# Designing a nanobody against a Castellaniella cupredoxin domain

The starting design is a nanobody (VHH) modelled against a cupredoxin domain-containing protein from Castellaniella. The target sequence may represent just one domain of that protein.

Target sequence: MPAHAPAHTPAHAQEHAQPERVIEIAMDDAMRFHPDRIPVRPGETVRLRLHNAGRLAHEFVLGKPDEILAHAQEMRAHPGMPAHHEANALTLEPGRSGELVWTFAQPGTLDFACTIPGHYEAGMRGRFLIE

Starting design: QVQLQESGGGLVQAGGSLRLSCAASGTLSNVVLMGWYRQAPGKERELVASITSDGRTNYADSVKGRFTISRDNAKNTVYLQMNSLKPEDTAVYYCAVLQPRPEDPRWTDAYWGQGTQVTVSS

Modelled complex:
């Protein structure tokens, strides 16, 4: 990366602002994400385009297992709440699409899941592989 | 309500086969998914295989190529054919049905059977 002689260059700053990789993820009533294992690089910022291909509401919640489960509890405490969008979470009605933008800072893994009742237990989960 | 009755478990030597069945009865409406899950002592319940009403299947990686899920629509029964069994397949196997709630189809109800023990000896 830049900054040969000058300590700062627009190229260095703009390089992390280059067009974001777009990752498309579908959700369906088989309680699956497609794809459900997604390689990304440390430091990468991606645009996640999510589509609910099913007839049920589905959710994409990104986080560690404890964070995902905490989100599930909040959702159960407020039945009938409208679909909503958070920094790490998106609820999609049947047939709808939405986007999240996320930066994967550290090597390792980061999980995602649907926390609609029964869906997580039925195996509706996936993960990013940050390598 | 929905009632689930599993059968077919037992003791088998490694390399052997078992066929599990699960009959669902009661108020069944727009069933989204029927499936088999297992729980070994000290572990969380995990997906083994599931099948949607239109026949799409999902398998845990650990069982692909060895287990086959199928469904008899006339009997509301789901089957799990387990071949090439390994000691690590030892667990209580649970049948589940997932269907939408009538008043709010954005939510689902999950119904679980009592479980059937599968023990694979080496």
């Amino acid at each position: 990366m830049p900054a040969h002689a000058p300590a700062h260059t627009p190229a260095h700053a703009q390089e992390h602002a280059q067009p974001e990789r777009v990752i498309e993820i579908a959700m369906d009533d088989a309680m699956r994400f497609h794809p459900d294992r997604i390689p990304v690089r440390p430091g990468e910022t991606v645009r996640l385009r999510l589509h609910n291909a099913g007839r049920l509401a589905h959710e994409f919640v990104l986080g560690k297992p404890d964070e995902i489960l905490a989100h599930a509890q909040e959702m159960r405490a407020h039945p009938g709440m409208p679909a909503h969008h958070e920094a790490n979470a998106l609820t999609l009605e049947p047939g709808r699409s939405g986007e999240l933008v996320w930066t994967f800072a550290q090597p390792g893994t980061l999980d995602f899941a649907c926390t609609i009742p029964g869906h997580y237990e039925a195996g509706m989960r996936g993960r990013f592989l940050i390598e | 309500q929905v009632q689930l009755q599993e059968s077919g478990g037992g003791l088998v030597q490694a390399g052997g086969s078992l066929r599990l069945s699960c009959a669902a009865s009661g108020t069944l409406s727009n069933v989204v998914l029927m499936g088999w899950y297992r729980q070994a002592p000290g572990k969380e319940r995990e997906l083994v295989a599931s099948i949607t009403s239109d026949g799409r299947t999902n398998y845990a990686d650990s069982v692909k190529g060895r287990f086959t899920i199928s469904r008899d629509n006339a009997k509301n029964t789901v089957y799990l054919q387990m071949n090439s069994l390994k000691p690590e397949d030892t667990a209580v196997y649970y049948c589940a049905v997932l269907q939408p709630r009538p008043e709010d189809p954005r939510w689902t109800d999950a119904y679980w059977g009592q479980g059937t023990q599968v023990t694979v000896s080496s």

All structures and binding outcomes here are computed, with nothing measured experimentally. Residues are numbered sequentially along each chain, not by an antibody scheme.

The nanobody sits largely on target loops. In CDR1, V32 rests against target D29 and L56, and L33 against target M31. In CDR2, T52 meets target A30, R56 forms a salt bridge with target D28, and N58 lies against target R32. Framework residue Y37 leans on the target's helical E121 and A122.

In CDR3, L98 meets target G118, R106 forms a salt bridge with target E93, and W107 rests on target I116. Binder T108 contacts target L56 and hydrogen bonds to target H119 and the backbone of target P117.

## 1. N58S

What happens when N58S shortens a polar side chain in CDR2?

The variant ranks lower than the starting design and is set aside. N58 lies against target R32, whereas serine only grazes it, and binder L33 also loses contact with target M31. Serine may be too short to support this part of the interface.

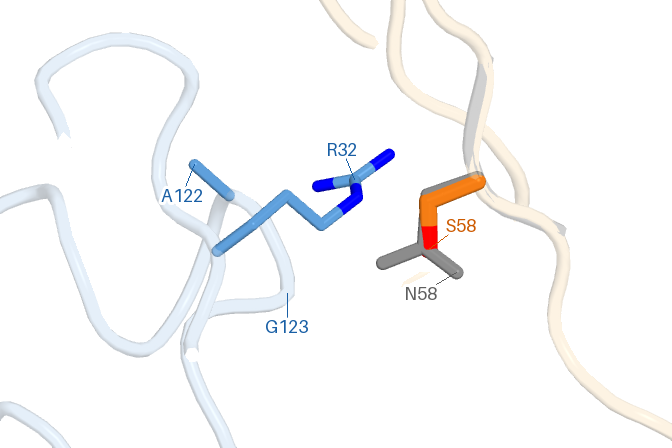
N58S with the old binder overlaid on the new pose, showing the old side chain in gray, the new one in orange and target R32, A122 and G123 in blue. In every panel, a dashed line is a polar contact in that particular model; the text goes by what most predictions agree on, which may be fewer bonds.

## 2. S50E

How does the design respond to an added negative charge in CDR2 from S50E?

It is predicted to bind far more weakly, and the edit is dropped. S50 has no stable contact with the target, and with glutamate the complex cannot be modelled reliably. The larger, charged side chain may be hard to accommodate, but there are no dependable contacts to confirm this.

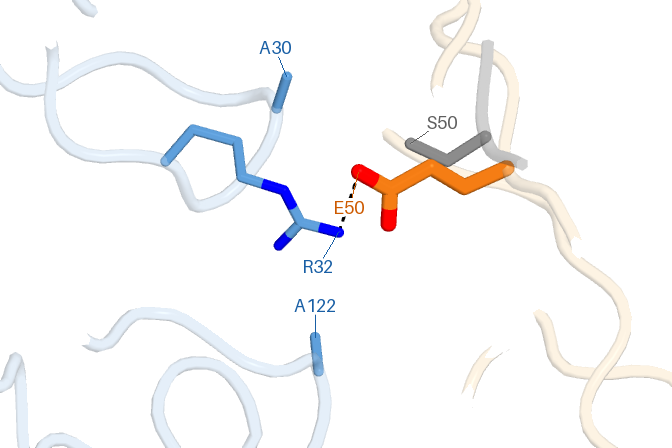
S50E with target A30, R32 and A122.

## 3. T52A

What follows when T52A removes a hydroxyl and a methyl group from CDR2?

The variant ranks about the same, so T52 stays. Alanine contacts target A30 just as threonine does, suggesting that a small nonpolar surface is enough against this loop residue.

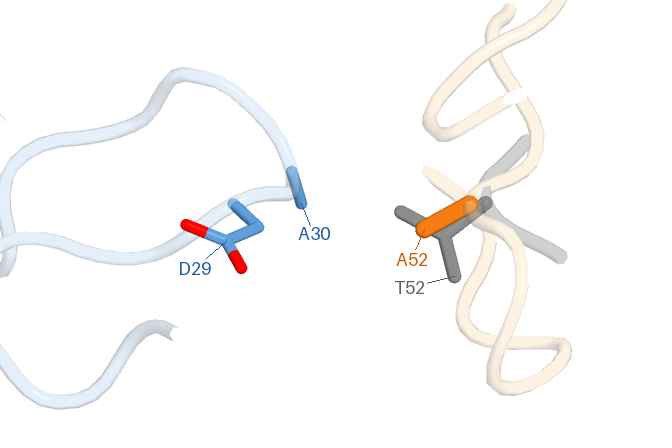
T52A with target D29 and A30.

## 4. D104G

Does it matter if D104G trades a CDR3 charge for backbone flexibility?

Predicted affinity is essentially unchanged, and D104 is retained. Neither residue keeps a contact with the target. Elsewhere, binder Y37 gains a hydrogen bond to the target A122 backbone, binder E44 a salt bridge with target R125, and binder P105 a contact with target L56. Binder L98 and T108 lose their respective contacts with target G118 and L56, so gains and losses may cancel.

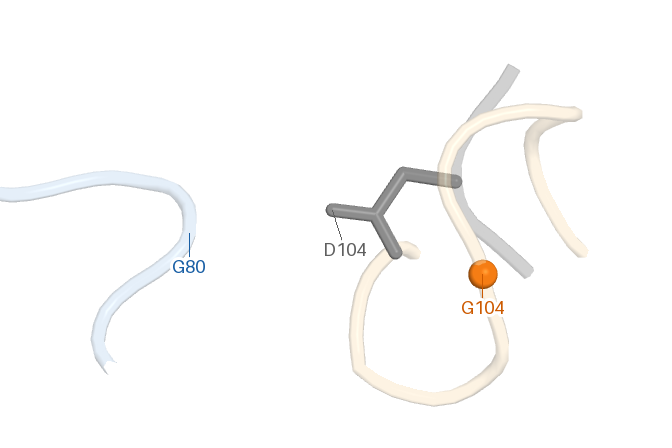
D104G with target G80.

## 5. R56I

What is the effect of R56I, which puts a branched hydrocarbon in place of a CDR2 arginine?

The variant ranks level with the starting design and is not adopted. The salt bridge to target D28 disappears, and isoleucine only brushes target A30 and R32. That bridge apparently contributes little, as can happen when water competes for both charges.

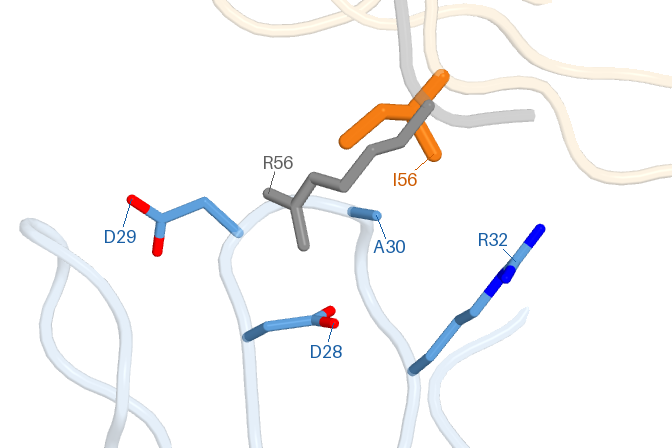
R56I with target D28, D29, A30 and R32.

## 6. T57D

How does an aspartate fare in CDR2 as T57D?

No real change in affinity is expected, and T57 stays. Threonine makes only glancing contact with target R32, and aspartate forms no lasting contact. An opposite charge nearby does not guarantee a salt bridge.

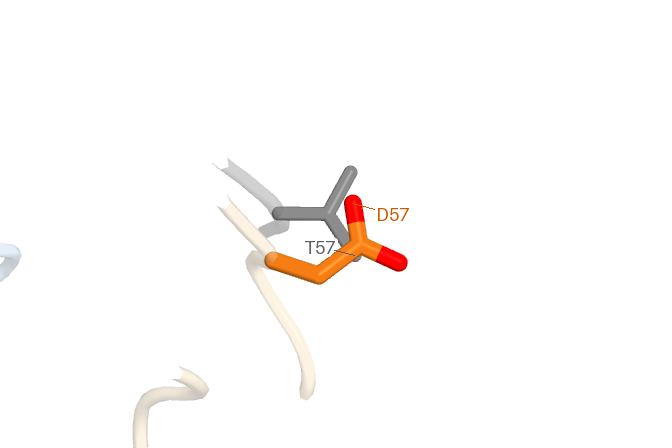
T57D, with no target residue near enough to be drawn.

## 7. P100A

What does P100A do by removing a proline ring from CDR3?

It is predicted to boost binding, and this variant becomes the best design so far. Neither proline nor alanine holds a target contact. Binder Y37 gains a hydrogen bond to the target A122 backbone, while binder V32 loses target L56.

Releasing proline's backbone constraint may let the loop settle more favorably. The contacts alone do not explain the result, since the same hydrogen bond appears with D104G to no net benefit.

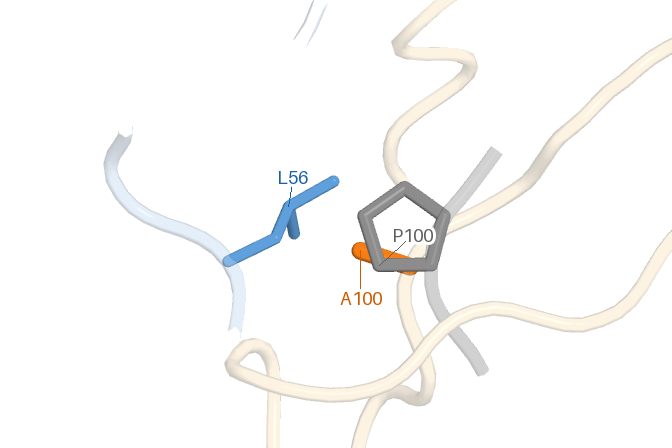
P100A with target L56.

## 8. L98I

With P100A carried forward, what comes of moving a CDR3 side chain's branch point through L98I?

The ranking hardly moves, so L98 remains. Leucine now contacts target M31 and A122. Isoleucine keeps only M31, while binder V32 regains target L56. The site seems to accept either shape at this size.

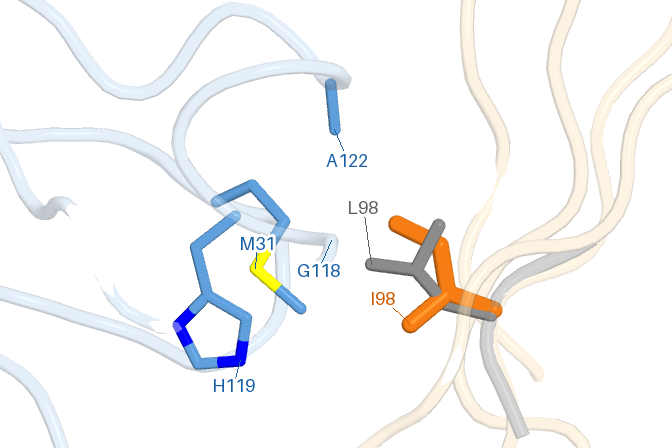
L98I with target M31, G118, H119 and A122.

## 9. W107V

What happens when W107V replaces a large CDR3 aromatic with a small branched residue?

The edit is expected to reduce affinity and is not kept. Tryptophan spans target A57 and I116, whereas valine meets target P117, and the pose shifts. In CDR2, T52 loses target A30, R56 loses its bridge to target D28, and N58 leaves target R32 to hydrogen bond with D28. Binder L47 picks up target R32, and binder V32 target L56. The broad indole ring probably helps set the orientation of the whole nanobody.

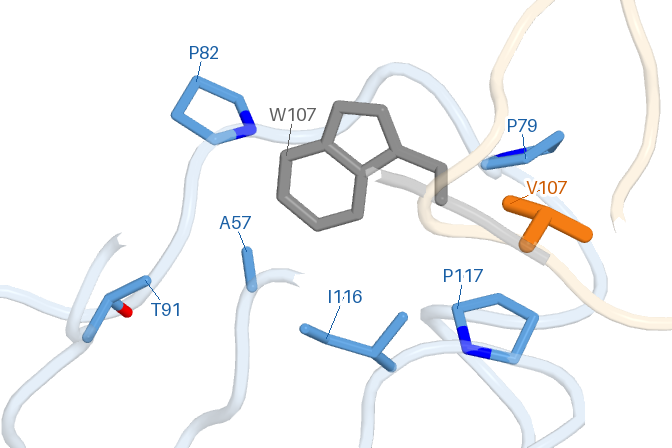
W107V with target residues including A57, P79, I116 and P117.

## 10. R106L

How does exchanging a CDR3 charge for a nonpolar side chain, R106L, affect the design?

Predicted binding stays about the same, and the edit is not adopted. Arginine makes a salt bridge with target E93, contacts target P94 and shares a backbone hydrogen bond with target A57. Leucine keeps the backbone bond and lies against both E93 and P94, so close packing may substitute for the charge pair.

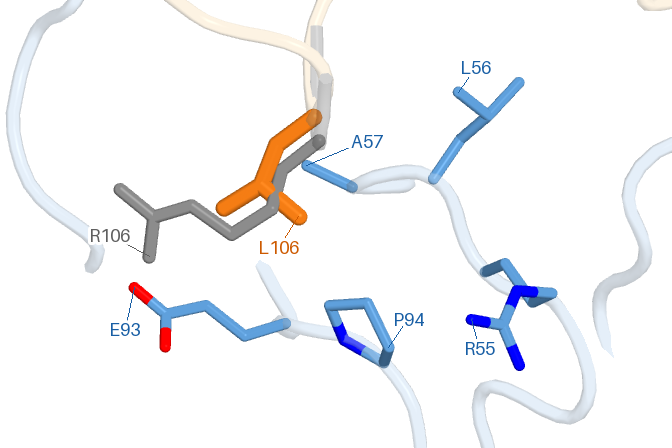
R106L with target residues including A57, E93 and P94.

## 11. T52S

What if T52S keeps the hydroxyl in CDR2 but removes the methyl group?

The variant is predicted to bind more weakly, so threonine stays. Serine still contacts target A30, and binder V32 gains target L56, so the contacts do not account for the decline. Threonine and alanine both offer a methyl group that serine lacks, which may suit the nonpolar A30, although the alanine variant does not carry P100A.

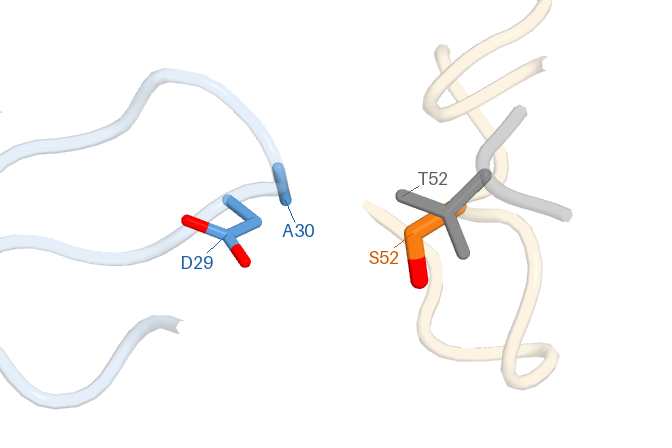
T52S with target D29 and A30.

## 12. L33T

How does a shorter, more polar residue fare in CDR1 with L33T?

This edit is predicted to diminish binding and is discarded. Leucine nestles against target A30 and M31, while threonine only skims target D29 and M31. A new hydrogen bond from binder N58 to target R32 and a contact from binder V32 to target L56 apparently cannot compensate. This hydrophobic patch seems to need leucine's reach.

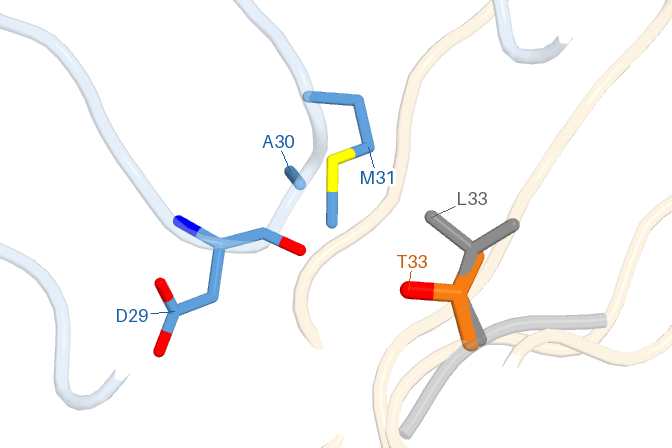
L33T with target D29, A30 and M31.

## 13. A110L

What results when A110L lengthens a nonpolar side chain in CDR3?

The edit is expected to enhance affinity and joins P100A in the best design so far. Alanine scarcely reaches target G118, but leucine settles against both G118 and the target's helical E121. Binder W112 loses its contact with E121, and binder V32 regains target L56. Glycine leaves its backbone exposed, and leucine plausibly covers that surface along with the hydrocarbon part of the glutamate.

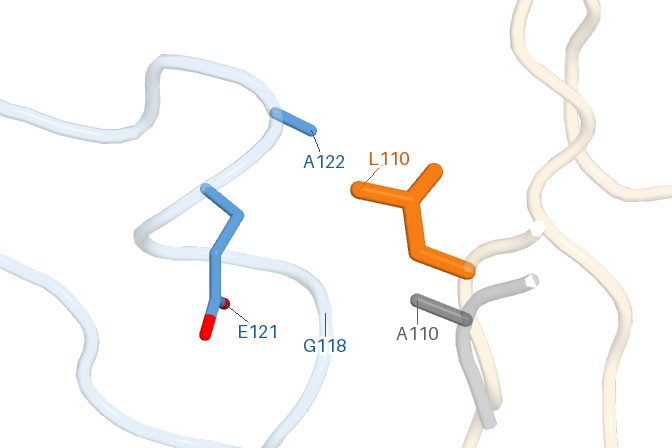
A110L with target G118, E121 and A122.

## 14. L98F

What is the effect of introducing an aromatic ring into CDR3 through L98F?

The variant ranks far lower than the best design so far, and L98 stays. Leucine here contacts target M31 and G118, whereas phenylalanine contacts target M31 and A122. Binder R106 gains packing against target E93, but binder T108 loses its hydrogen bond to the target P117 backbone and binder L110 loses target E121. Since isoleucine is tolerated, the likely problem is that the bulkier ring displaces neighboring contacts.

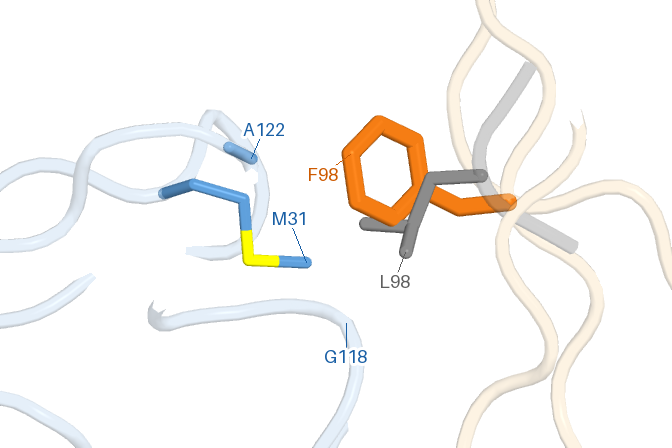
L98F with target M31, G118 and A122.

## 15. R106Y

How does the design respond when R106Y swaps a CDR3 arginine for a polar aromatic?

It is predicted to bind more tightly, and R106Y is carried forward with P100A and A110L. Tyrosine replaces the salt bridge to target E93 with a hydrogen bond and rests against target A57. The backbone hydrogen bond with A57 passes to binder P105, which also gains target L56. Binder L33 gains target M31, while binder W107 loses target A57 and I116.

Arginine and leucine rank alike here, so tyrosine's advantage may lie in combining a flat packing surface with a hydrogen bond. The rearranged contacts around it may also contribute.

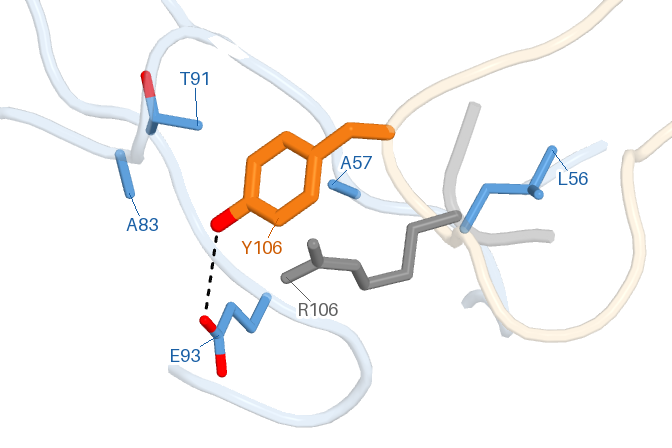
R106Y with target residues including L56, A57 and E93.

## 16. Q99R

Does adding a positive charge to CDR3 with Q99R make a difference?

The variant ranks about the same and is not adopted. Neither glutamine nor arginine engages the target consistently. Binder L33 loses its contacts with target A30 and M31 without an evident penalty, a caution against reading too much into any one modelled contact.

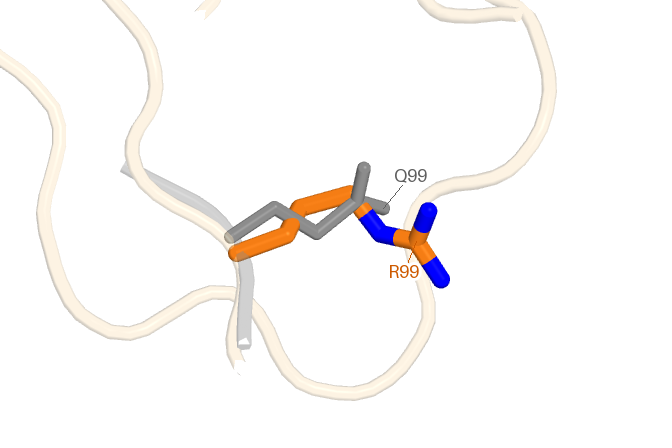
Q99R, with no target residue close enough to show.

## 17. S29R

What happens when S29R places a long, charged side chain in CDR1?

Expected affinity is little changed, and S29 remains. Neither residue makes a sustained target contact, so the arginine probably points into solvent.

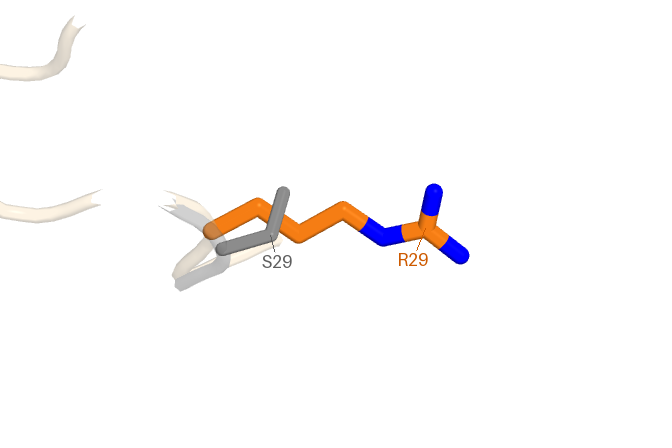
S29R, with no target residue within drawing range.

## The resulting design

The overall best design carries P100A, R106Y and A110L, all in CDR3. It ranks far higher than the starting design, and its interface is predicted with confidence.

Final sequence: QVQLQESGGGLVQAGGSLRLSCAASGTLSNVVLMGWYRQAPGKERELVASITSDGRTNYADSVKGRFTISRDNAKNTVYLQMNSLKPEDTAVYYCAVLQARPEDPYWTDLYWGQGTQVTVSS

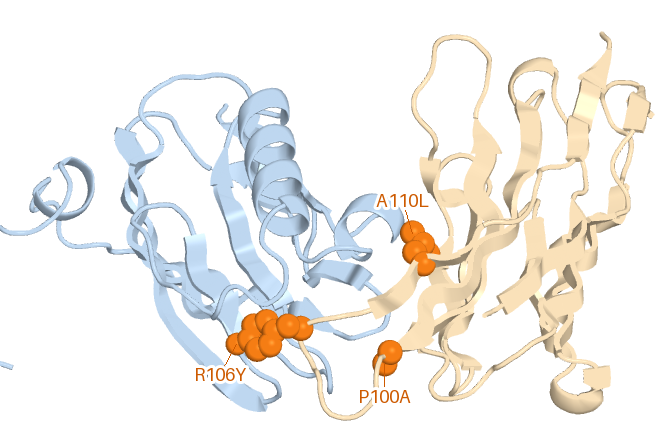
The whole final complex, with the target in pale blue, the binder in pale orange and the side chains changed by P100A, R106Y and A110L as orange spheres.

## What this target wants from a binder

The predictions favor closely fitted side chains on the target's loops, supported by hydrogen bonds. In CDR3, that means tyrosine at 106 against target A57 and E93, leucine at 110 over target G118 and E121, and a medium-sized aliphatic residue at 98 beside target M31. Alanine is preferred to proline at 100, perhaps for its effect on the loop. Tryptophan is preferred to valine at 107 and ends up against target P79.

In the other loops, the predictions favor leucine at binder position 33 over target A30 and M31, a small methyl-bearing residue at 52, and asparagine over serine at 58. Binder Y37, P105 and T108 supply hydrogen bonds and V32 adds packing, though no variant tests them directly.

The edits to avoid, by these predictions, are glutamate at binder position 50, phenylalanine at 98, serine at 52, and the smaller residues tried at 33, 58 and 107. The starting salt bridges each appear replaceable, and changing the charge at binder positions 29, 57, 99 or 104 brings no predicted gain.